The surface covered by the binder ran from a proline-containing loop, across a short strand rich in aromatic side chains, to neighbouring helices bearing lysine and arginine. It belonged to an archaeal Mut7-C RNase domain-containing protein.

Target sequence: MKFLVDHMLGKLAKYLRFMGYDTYYPDGQLSDNTLIKIAREEERIIITRDKELARRSNGFLVKSDNYEKQLREVIENFNLNTDNLLSRCSVCNEPLVPVKKEDVKDKVPVYVYEHNNEFYMCPKCRRIYWYGTHTERIERKIKRITEELYEDRREGEK

Starting 64-residue minibinder: SEEEMYELSRNSPAFSQYLLSDPKFREALKDSGMTPSDLLKEVEKMNEDQLRNFVHYVYMLLND

Here is the predicted structure of the unmutated complex.
Amino acid sequence: MKFLVDHMLGKLAKYLRFMGYDTYYPDGQLSDNTLIKIAREEERIIITRDKELARRSNGFLVKSDNYEKQLREVIENFNLNTDNLLSRCSVCNEPLVPVKKEDVKDKVPVYVYEHNNEFYMCPKCRRIYWYGTHTERIERKIKRITEELYEDRREGEK
Amino acid sequence: SEEEMYELSRNSPAFSQYLLSDPKFREALKDSGMTPSDLLKEVEKMNEDQLRNFVHYVYMLLND
Repeated sequence: MKFLVDHMLGKLAKYLRFMGYDTYYPDGQLSDNTLIKIAREEERIIITRDKELARRSNGFLVKSDNYEKQLREVIENFNLNTDNLLSRCSVCNEPLVPVKKEDVKDKVPVYVYEHNNEFYMCPKCRRIYWYGTHTERIERKIKRITEELYEDRREGEK
Repeated sequence: SEEEMYELSRNSPAFSQYLLSDPKFREALKDSGMTPSDLLKEVEKMNEDQLRNFVHYVYMLLND
């Protein structure tokens, strides 16, 4: 499942990429016709706050102006899972690849190298990624949202 | 921006002071056991690749 996120929803796009979903985010404002063409050609679901764009594209209209609530809306509607958390570059939208620890010795801060054994790289921008405080916070936020949705479904089934 | 932060990072004292002004970074630094002096020394030692990856990590931490 692939997404195209409206230029006004940049933080939502970043979090969908953190969840491992292929998410196109335009580098600037594109016309509705251009967005619809890209989404059709690449088989992407448009996510937007624009009612007309959502209607024309058979896309998903997010109602909230808060990115965590928007993310919850998307997870719920599309039944998204957490199986591929942190598997994708949030900047480039490319899948991350594992790299050998010895190959990053001169590419990350010494304390990071000494405290981590697993490293990943974006093949486009060559940024190096590792698990740390920031990624732990992102993981906890996403897992909290998905757990809340699971609990709400169980309560609604009663 | 991340690019603006990278340009600042070429001045190790200024960059260290900038990072220490942010409560999120101070908390992360305290959790790591590093002192402000340790931070400056580490930043001064970084080569360009180390600095770029450090800046990216910190930028994401501060703009979470």

Every structure and binding outcome here came from computation, and none was measured. The binder's fifth helix made most of the starting contacts. Each step made substitutions in the parent, the best design up to that point, and was compared with it.

## Step 1: Positions 27, 53 and 60

E27G+N53L+M60Q was predicted to impair binding severely, and the variant had no reliable pose. In the parent, binder Asn53 hydrogen-bonded to the backbone of target Lys107 and Ile128, which a leucine side chain cannot do. Binder Met60 lay against target Phe18 and His134, while Glu27 only grazed target Arg137. Lost hydrogen bonds, a polar glutamine or a helix-weakening glycine could each have contributed.

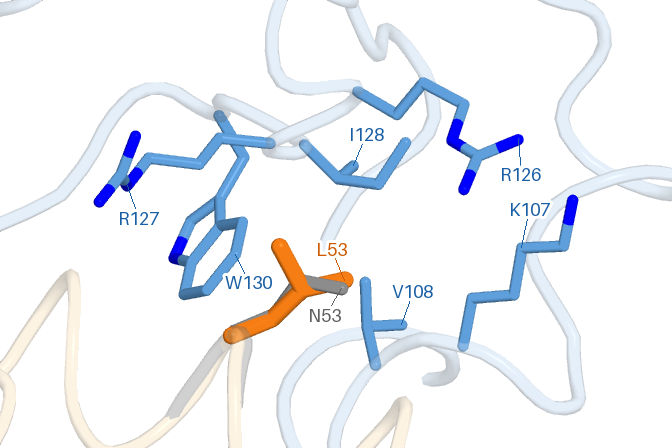
N53L is overlaid on the parent's pose near target Lys107 and Ile128, with the old side chain gray, the new one orange and target residues blue. Here and below, any dashes link polar atoms that lie close in one sampled model; the discussion ignores those that don't recur across predictions.

## Step 2: Positions 34, 53 and 60

M34W+N53F+M60L was also predicted to be very harmful, with no dependable placement on the target. Binder Met34 had rested on target Tyr111, and both it and Met60 gave way to less adaptable side chains. Position 53 again lost its amide, a shared feature that suggested a cause without isolating it.

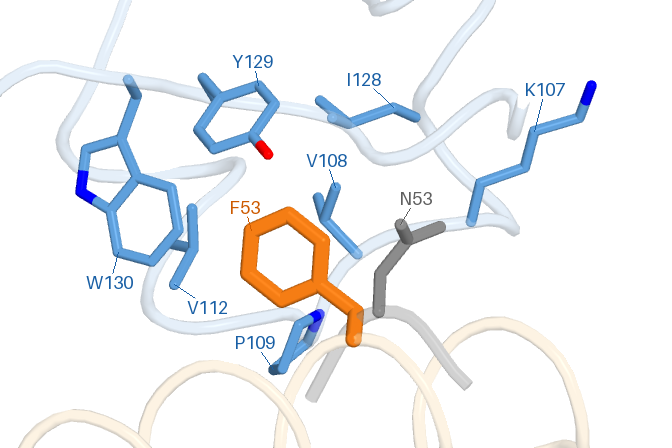
N53F is shown with target Lys107, Ile128 and Trp130.

## Step 3: Position 56

H56F was predicted to improve binding and became the parent. Binder His56, in the fifth helix, had hydrogen-bonded to target Arg127 and Tyr129. Phenylalanine gave up those bonds but still lay against both residues and also reached target Val91. Nonpolar coverage apparently mattered more here than polar pairing.

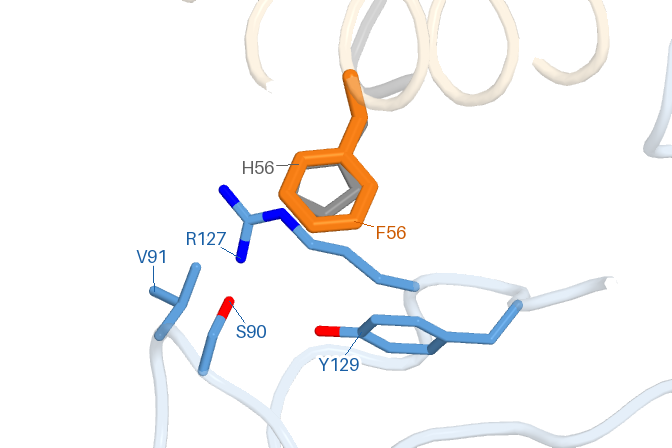
H56F is shown among target Ser90, Val91, Arg127 and Tyr129.

## Step 4: Position 61

The prediction for L61W was impaired binding. The binder's tryptophan kept leucine's contact with target His134 and added Arg137, with which binder Asp64 gained a salt bridge. However, binder Lys24 came near that same positive charge, and binder Ser32 and Met34 lost touch with target Tyr111. The larger ring may have shifted the binder at the expense of distant contacts.

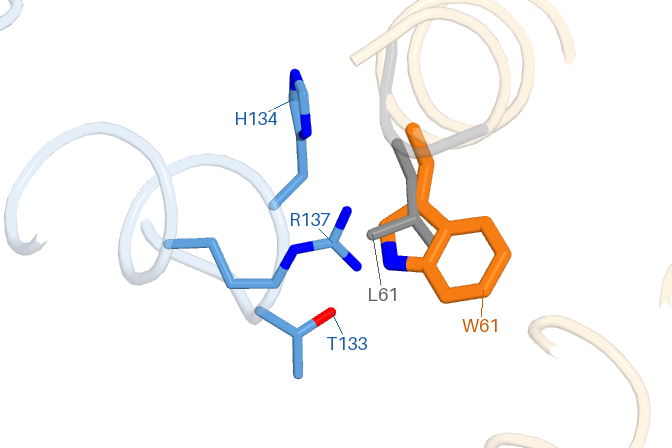
L61W is shown beside target Thr133, His134 and Arg137.

## Step 5: Positions 56 and 64

F56Q+D64E was predicted to be harmful. Binder Gln56 retained only target Arg127, losing Val91 and Tyr129, while the terminal Glu64 lacked aspartate's hydrogen bond to target Tyr15. The result fitted a preference for a ring at 56, although either substitution could have been responsible.

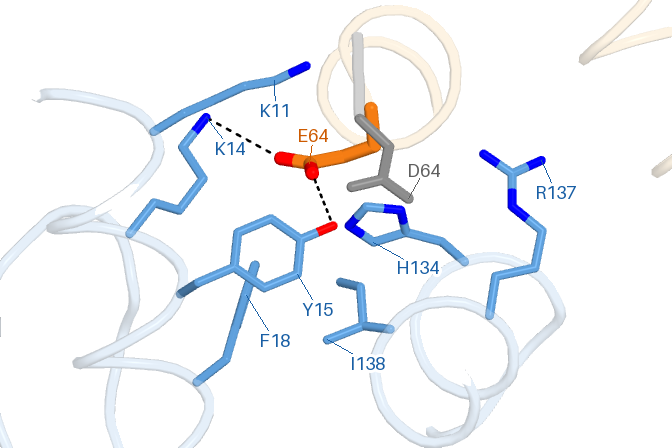
D64E is shown with target Tyr15, His134 and Arg137.

## Step 6: Position 63

N63D was predicted to be helpful and was carried forward. In the binder's tail, residue 63 kept its backbone hydrogen bond to target Lys11 and gained a salt bridge with target Lys14. The added negative charge seemed to outweigh the hydrogen bonds that binder Tyr57 and Met60 lost around target Thr133 and His134.

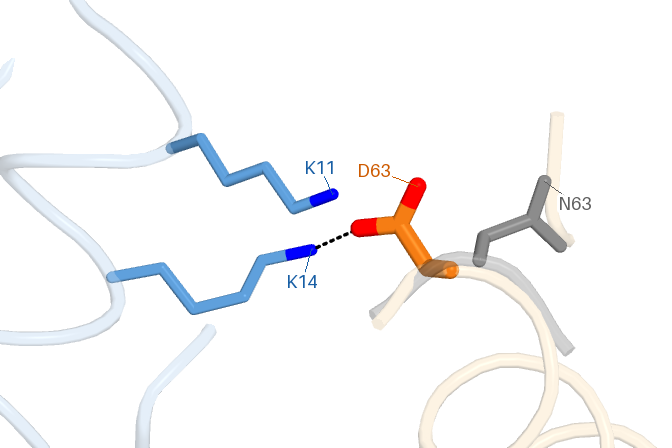
N63D is shown next to target Lys11 and Lys14.

## Step 7: Positions 57, 61 and 62

Y57F+L61W+L62P was predicted to impair binding. Binder Phe57 preserved tyrosine's packing on target Trp130 and His134, and Pro62 newly touched target Arg137 and Ile138. But binder Trp61 kept only His134, losing target Thr133 and Arg137, and the Asp63 salt bridge disappeared. Proline may have distorted the helix end, though its effect could not be separated from the others.

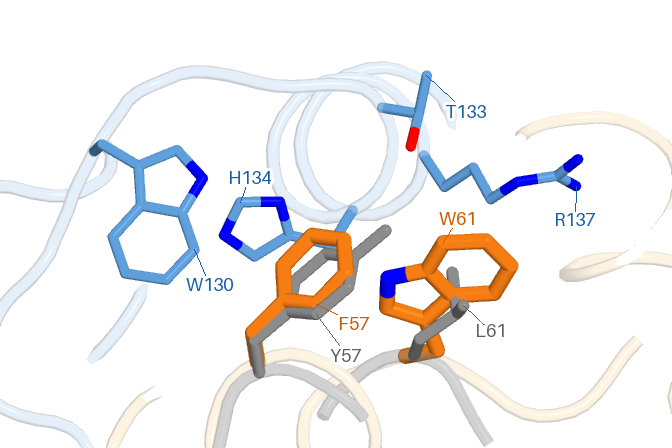
Y57F and L61W are shown with target Trp130, Thr133, His134 and Arg137.

## Step 8: Position 61

L61W alone, now in the parent carrying Asp63, was again predicted to be harmful. Binder Leu61 had touched target Thr133, His134 and Arg137, whereas tryptophan met only His134. Binder Tyr57 regained hydrogen bonds to the target backbone, but binder Glu27 lost a salt bridge with target Arg137. In this setting, the bigger side chain seemed to fit less well.

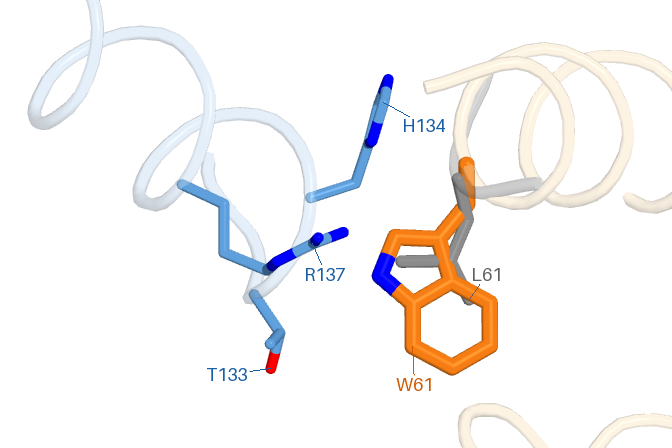
L61W is shown near target Thr133, His134 and Arg137.

## Step 9: Positions 47 and 53

For N47K+N53F, binding was predicted to be greatly impaired, and no trustworthy pose emerged. Both binder asparagines had bonded to target backbone, Asn47 at Asp106 and Asn53 at Lys107 and Ile128. Removing two such anchors together was a plausible explanation.

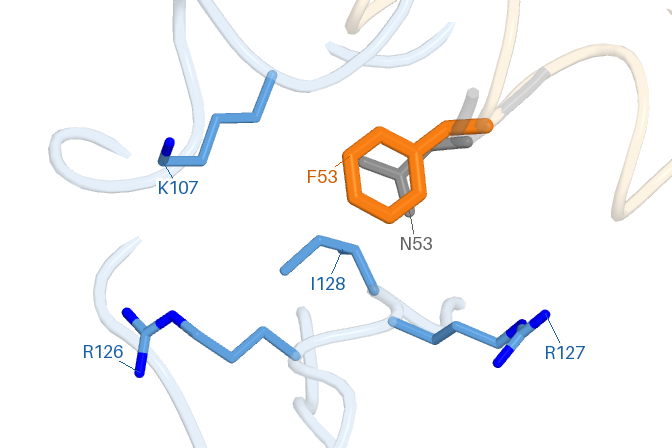
N53F is shown with target Lys107, Arg127 and Ile128.

## Step 10: Positions 32, 50 and 61

S32Y+Q50T+L61W was predicted to improve binding, and all three substitutions entered the parent. In the binder's third helix, residue 32 left target Tyr111 and, as tyrosine, covered the hydrophobic Pro109, Val112 and Trp130. Its neighbour Asp31 gained hydrogen bonds to target Thr133. Binder Thr50 bonded to the backbone of target Asp106, where glutamine had used Val108, and lay against Val108 and Pro109.

This time binder Trp61 kept contact with target Thr133, His134 and Arg137. Since it had been unfavorable alone, its companions probably accommodated it or outweighed its cost.

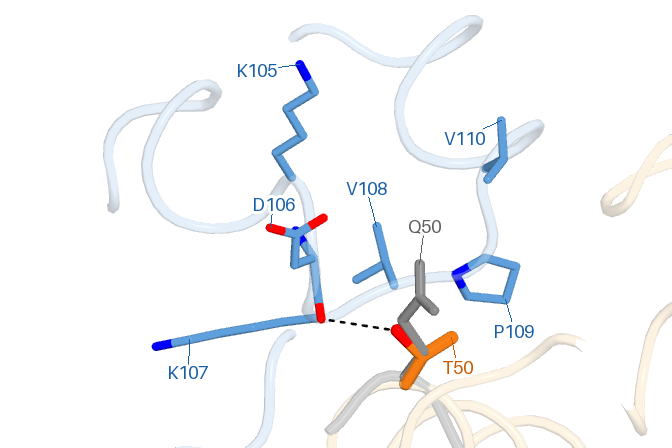
Q50T is shown along target Asp106, Lys107, Val108 and Pro109.

## Step 11: Position 53

N53Q was predicted to be highly harmful. The binder's glutamine still bonded to the backbone of target Ile128 but no longer to Lys107, and binder Asp31, Phe54 and Met60 each lost packing. Only one methylene had been added, so the site appeared to need an amide with asparagine's exact reach. That also fitted the earlier leucine and phenylalanine variants.

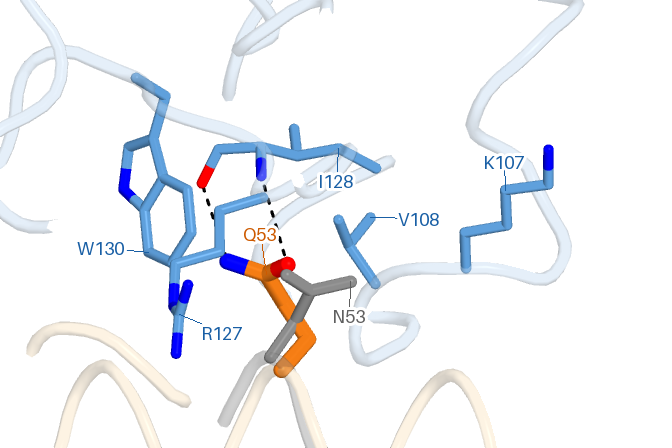
N53Q is shown with target Lys107, Val108 and Ile128.

## Step 12: Positions 2, 32 and 46

E2V+Y32S+M46S was predicted to impair binding heavily, leaving the pose uncertain. Valine could not replace binder Glu2's salt bridge with target Arg127. The serines removed much of the bulk with which binder Tyr32 and Met46 had covered target Pro109. The share of each loss remained unknown.

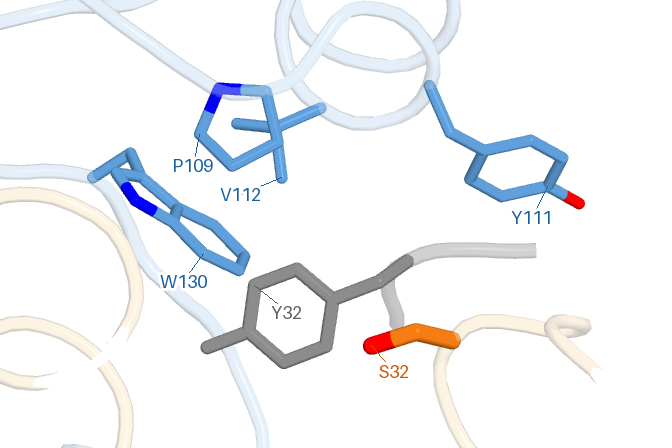
Y32S is overlaid on the parent's pose beside target Pro109, Val112 and Trp130.

## Step 13: Positions 59 and 64

Y59M+D64K was predicted to be helpful and gave the new parent. Binder Tyr59 had only brushed target Lys14, and methionine made no lasting contact. Binder Asp64 had formed salt bridges with target Arg137 and Lys141 but sat near the like-charged Glu68; Lys64 instead bonded through its backbone to target Lys14. Binder Asp63 traded its Lys14 salt bridge for hydrogen bonds to target Tyr15 and Tyr67. A resettled tail may explain the gain, though neither substitution was tried alone.

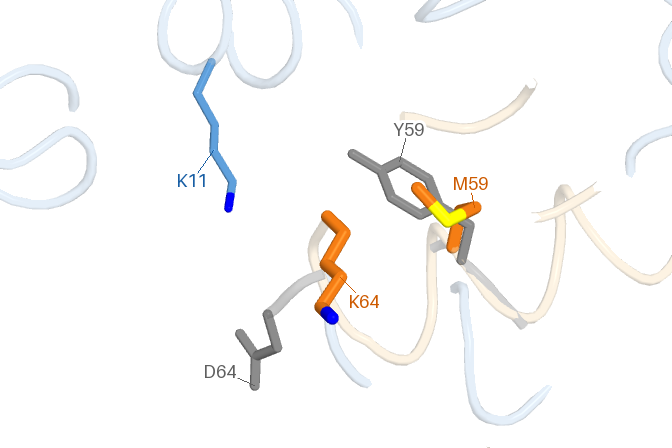
D64K and Y59M are shown near target Lys11, with the old binder overlaid on the new pose.

## Step 14: Position 33

G33F was predicted to impair binding. The binder's loop glycine had scarcely met target Tyr111, while phenylalanine lay against both Tyr111 and His115. These added contacts did not explain the result; perhaps the loop needed glycine's backbone freedom.

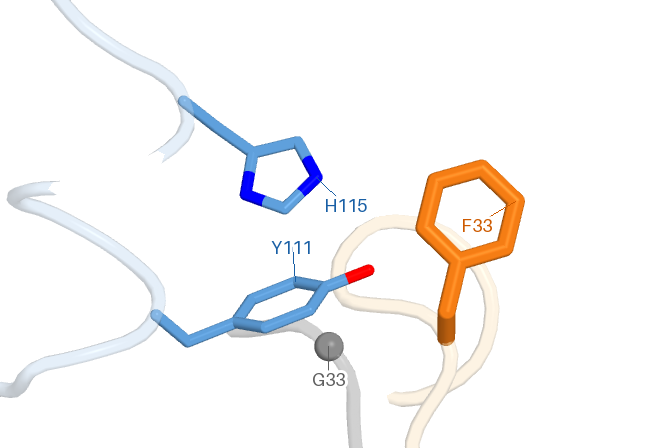
G33F is shown with target Tyr111 and His115.

## Step 15: Position 28

A28V was predicted to be strongly harmful. Both side chains, in the binder's third helix, only skimmed target Thr133. Binder Trp61 lost a backbone hydrogen bond to target Arg137, and binder Lys24 approached that positive charge. These modest changes hardly accounted for so large an effect, but branched valine may have strained the helix or its packing.

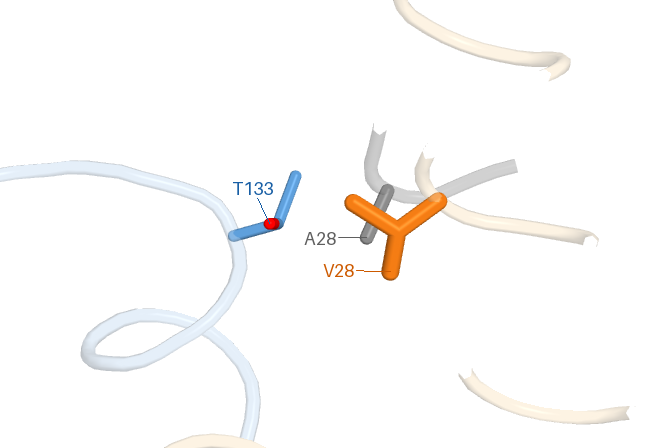
A28V is shown beside target Thr133.

## Step 16: Position 57

Y57F on its own was predicted to impair binding sharply. In this parent, binder Tyr57 hydrogen-bonded to target Trp130 and the Ile128 backbone. Phenylalanine still lay against Trp130 and His134 but made neither bond, and binder Asp31 lost its hold on target Trp130 and Thr133. The hydroxyl seemed to help position this part of the interface.

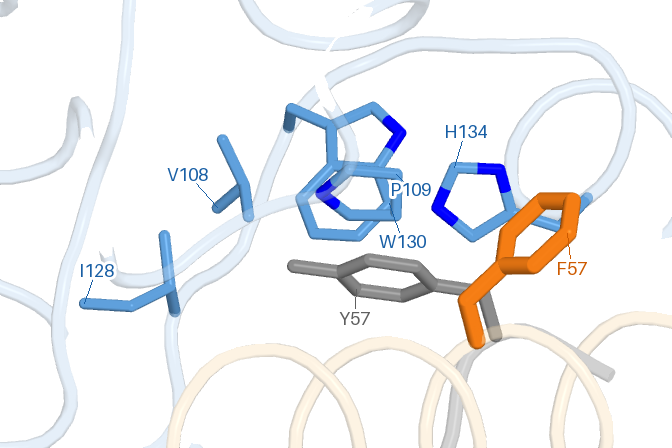
Y57F is shown among target Ile128, Trp130 and His134.

## What the predictions favored

The best design came from step 13 and carried S32Y+Q50T+H56F+Y59M+L61W+N63D+D64K. It was predicted to bind far better than the start, with a confidently modelled interface.

Final sequence: SEEEMYELSRNSPAFSQYLLSDPKFREALKDYGMTPSDLLKEVEKMNEDTLRNFVFYVMMWLDK

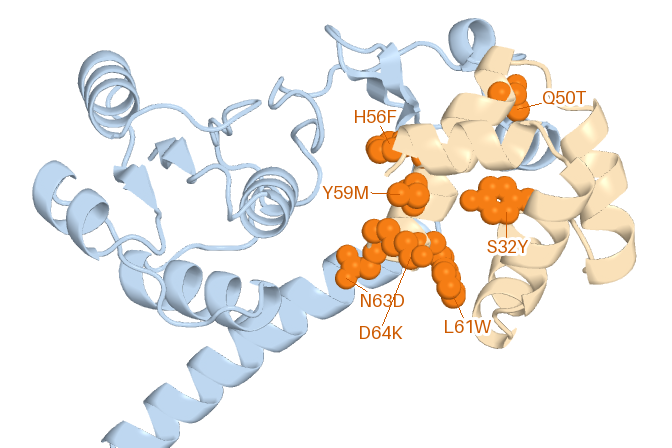
The final complex is shown with the target pale blue, the binder pale orange and side chains that differ from the start as orange spheres.

The predictions favored precise polar anchors at the centre: binder Asn53 bridging the backbone of target Lys107 and Ile128, and binder Tyr57 bonding to target Ile128 and Trp130. Around them, they favored phenylalanine at binder position 56, against target Arg127 and Tyr129, and an acid at 63, near the target's lysines. The best design also covered target Pro109 with Tyr32, Met46, Thr50 and Phe54, and target His134 with Met60 and Trp61, though these positions were less cleanly tested. Trp61 was favored only alongside Tyr32 and Thr50.

The substitutions the predictions argued against were those that lengthened or removed the amide at binder position 53, dropped the hydroxyl at 57, or added bulk at Ala28 or Gly33, even where the larger side chain touched more of the target.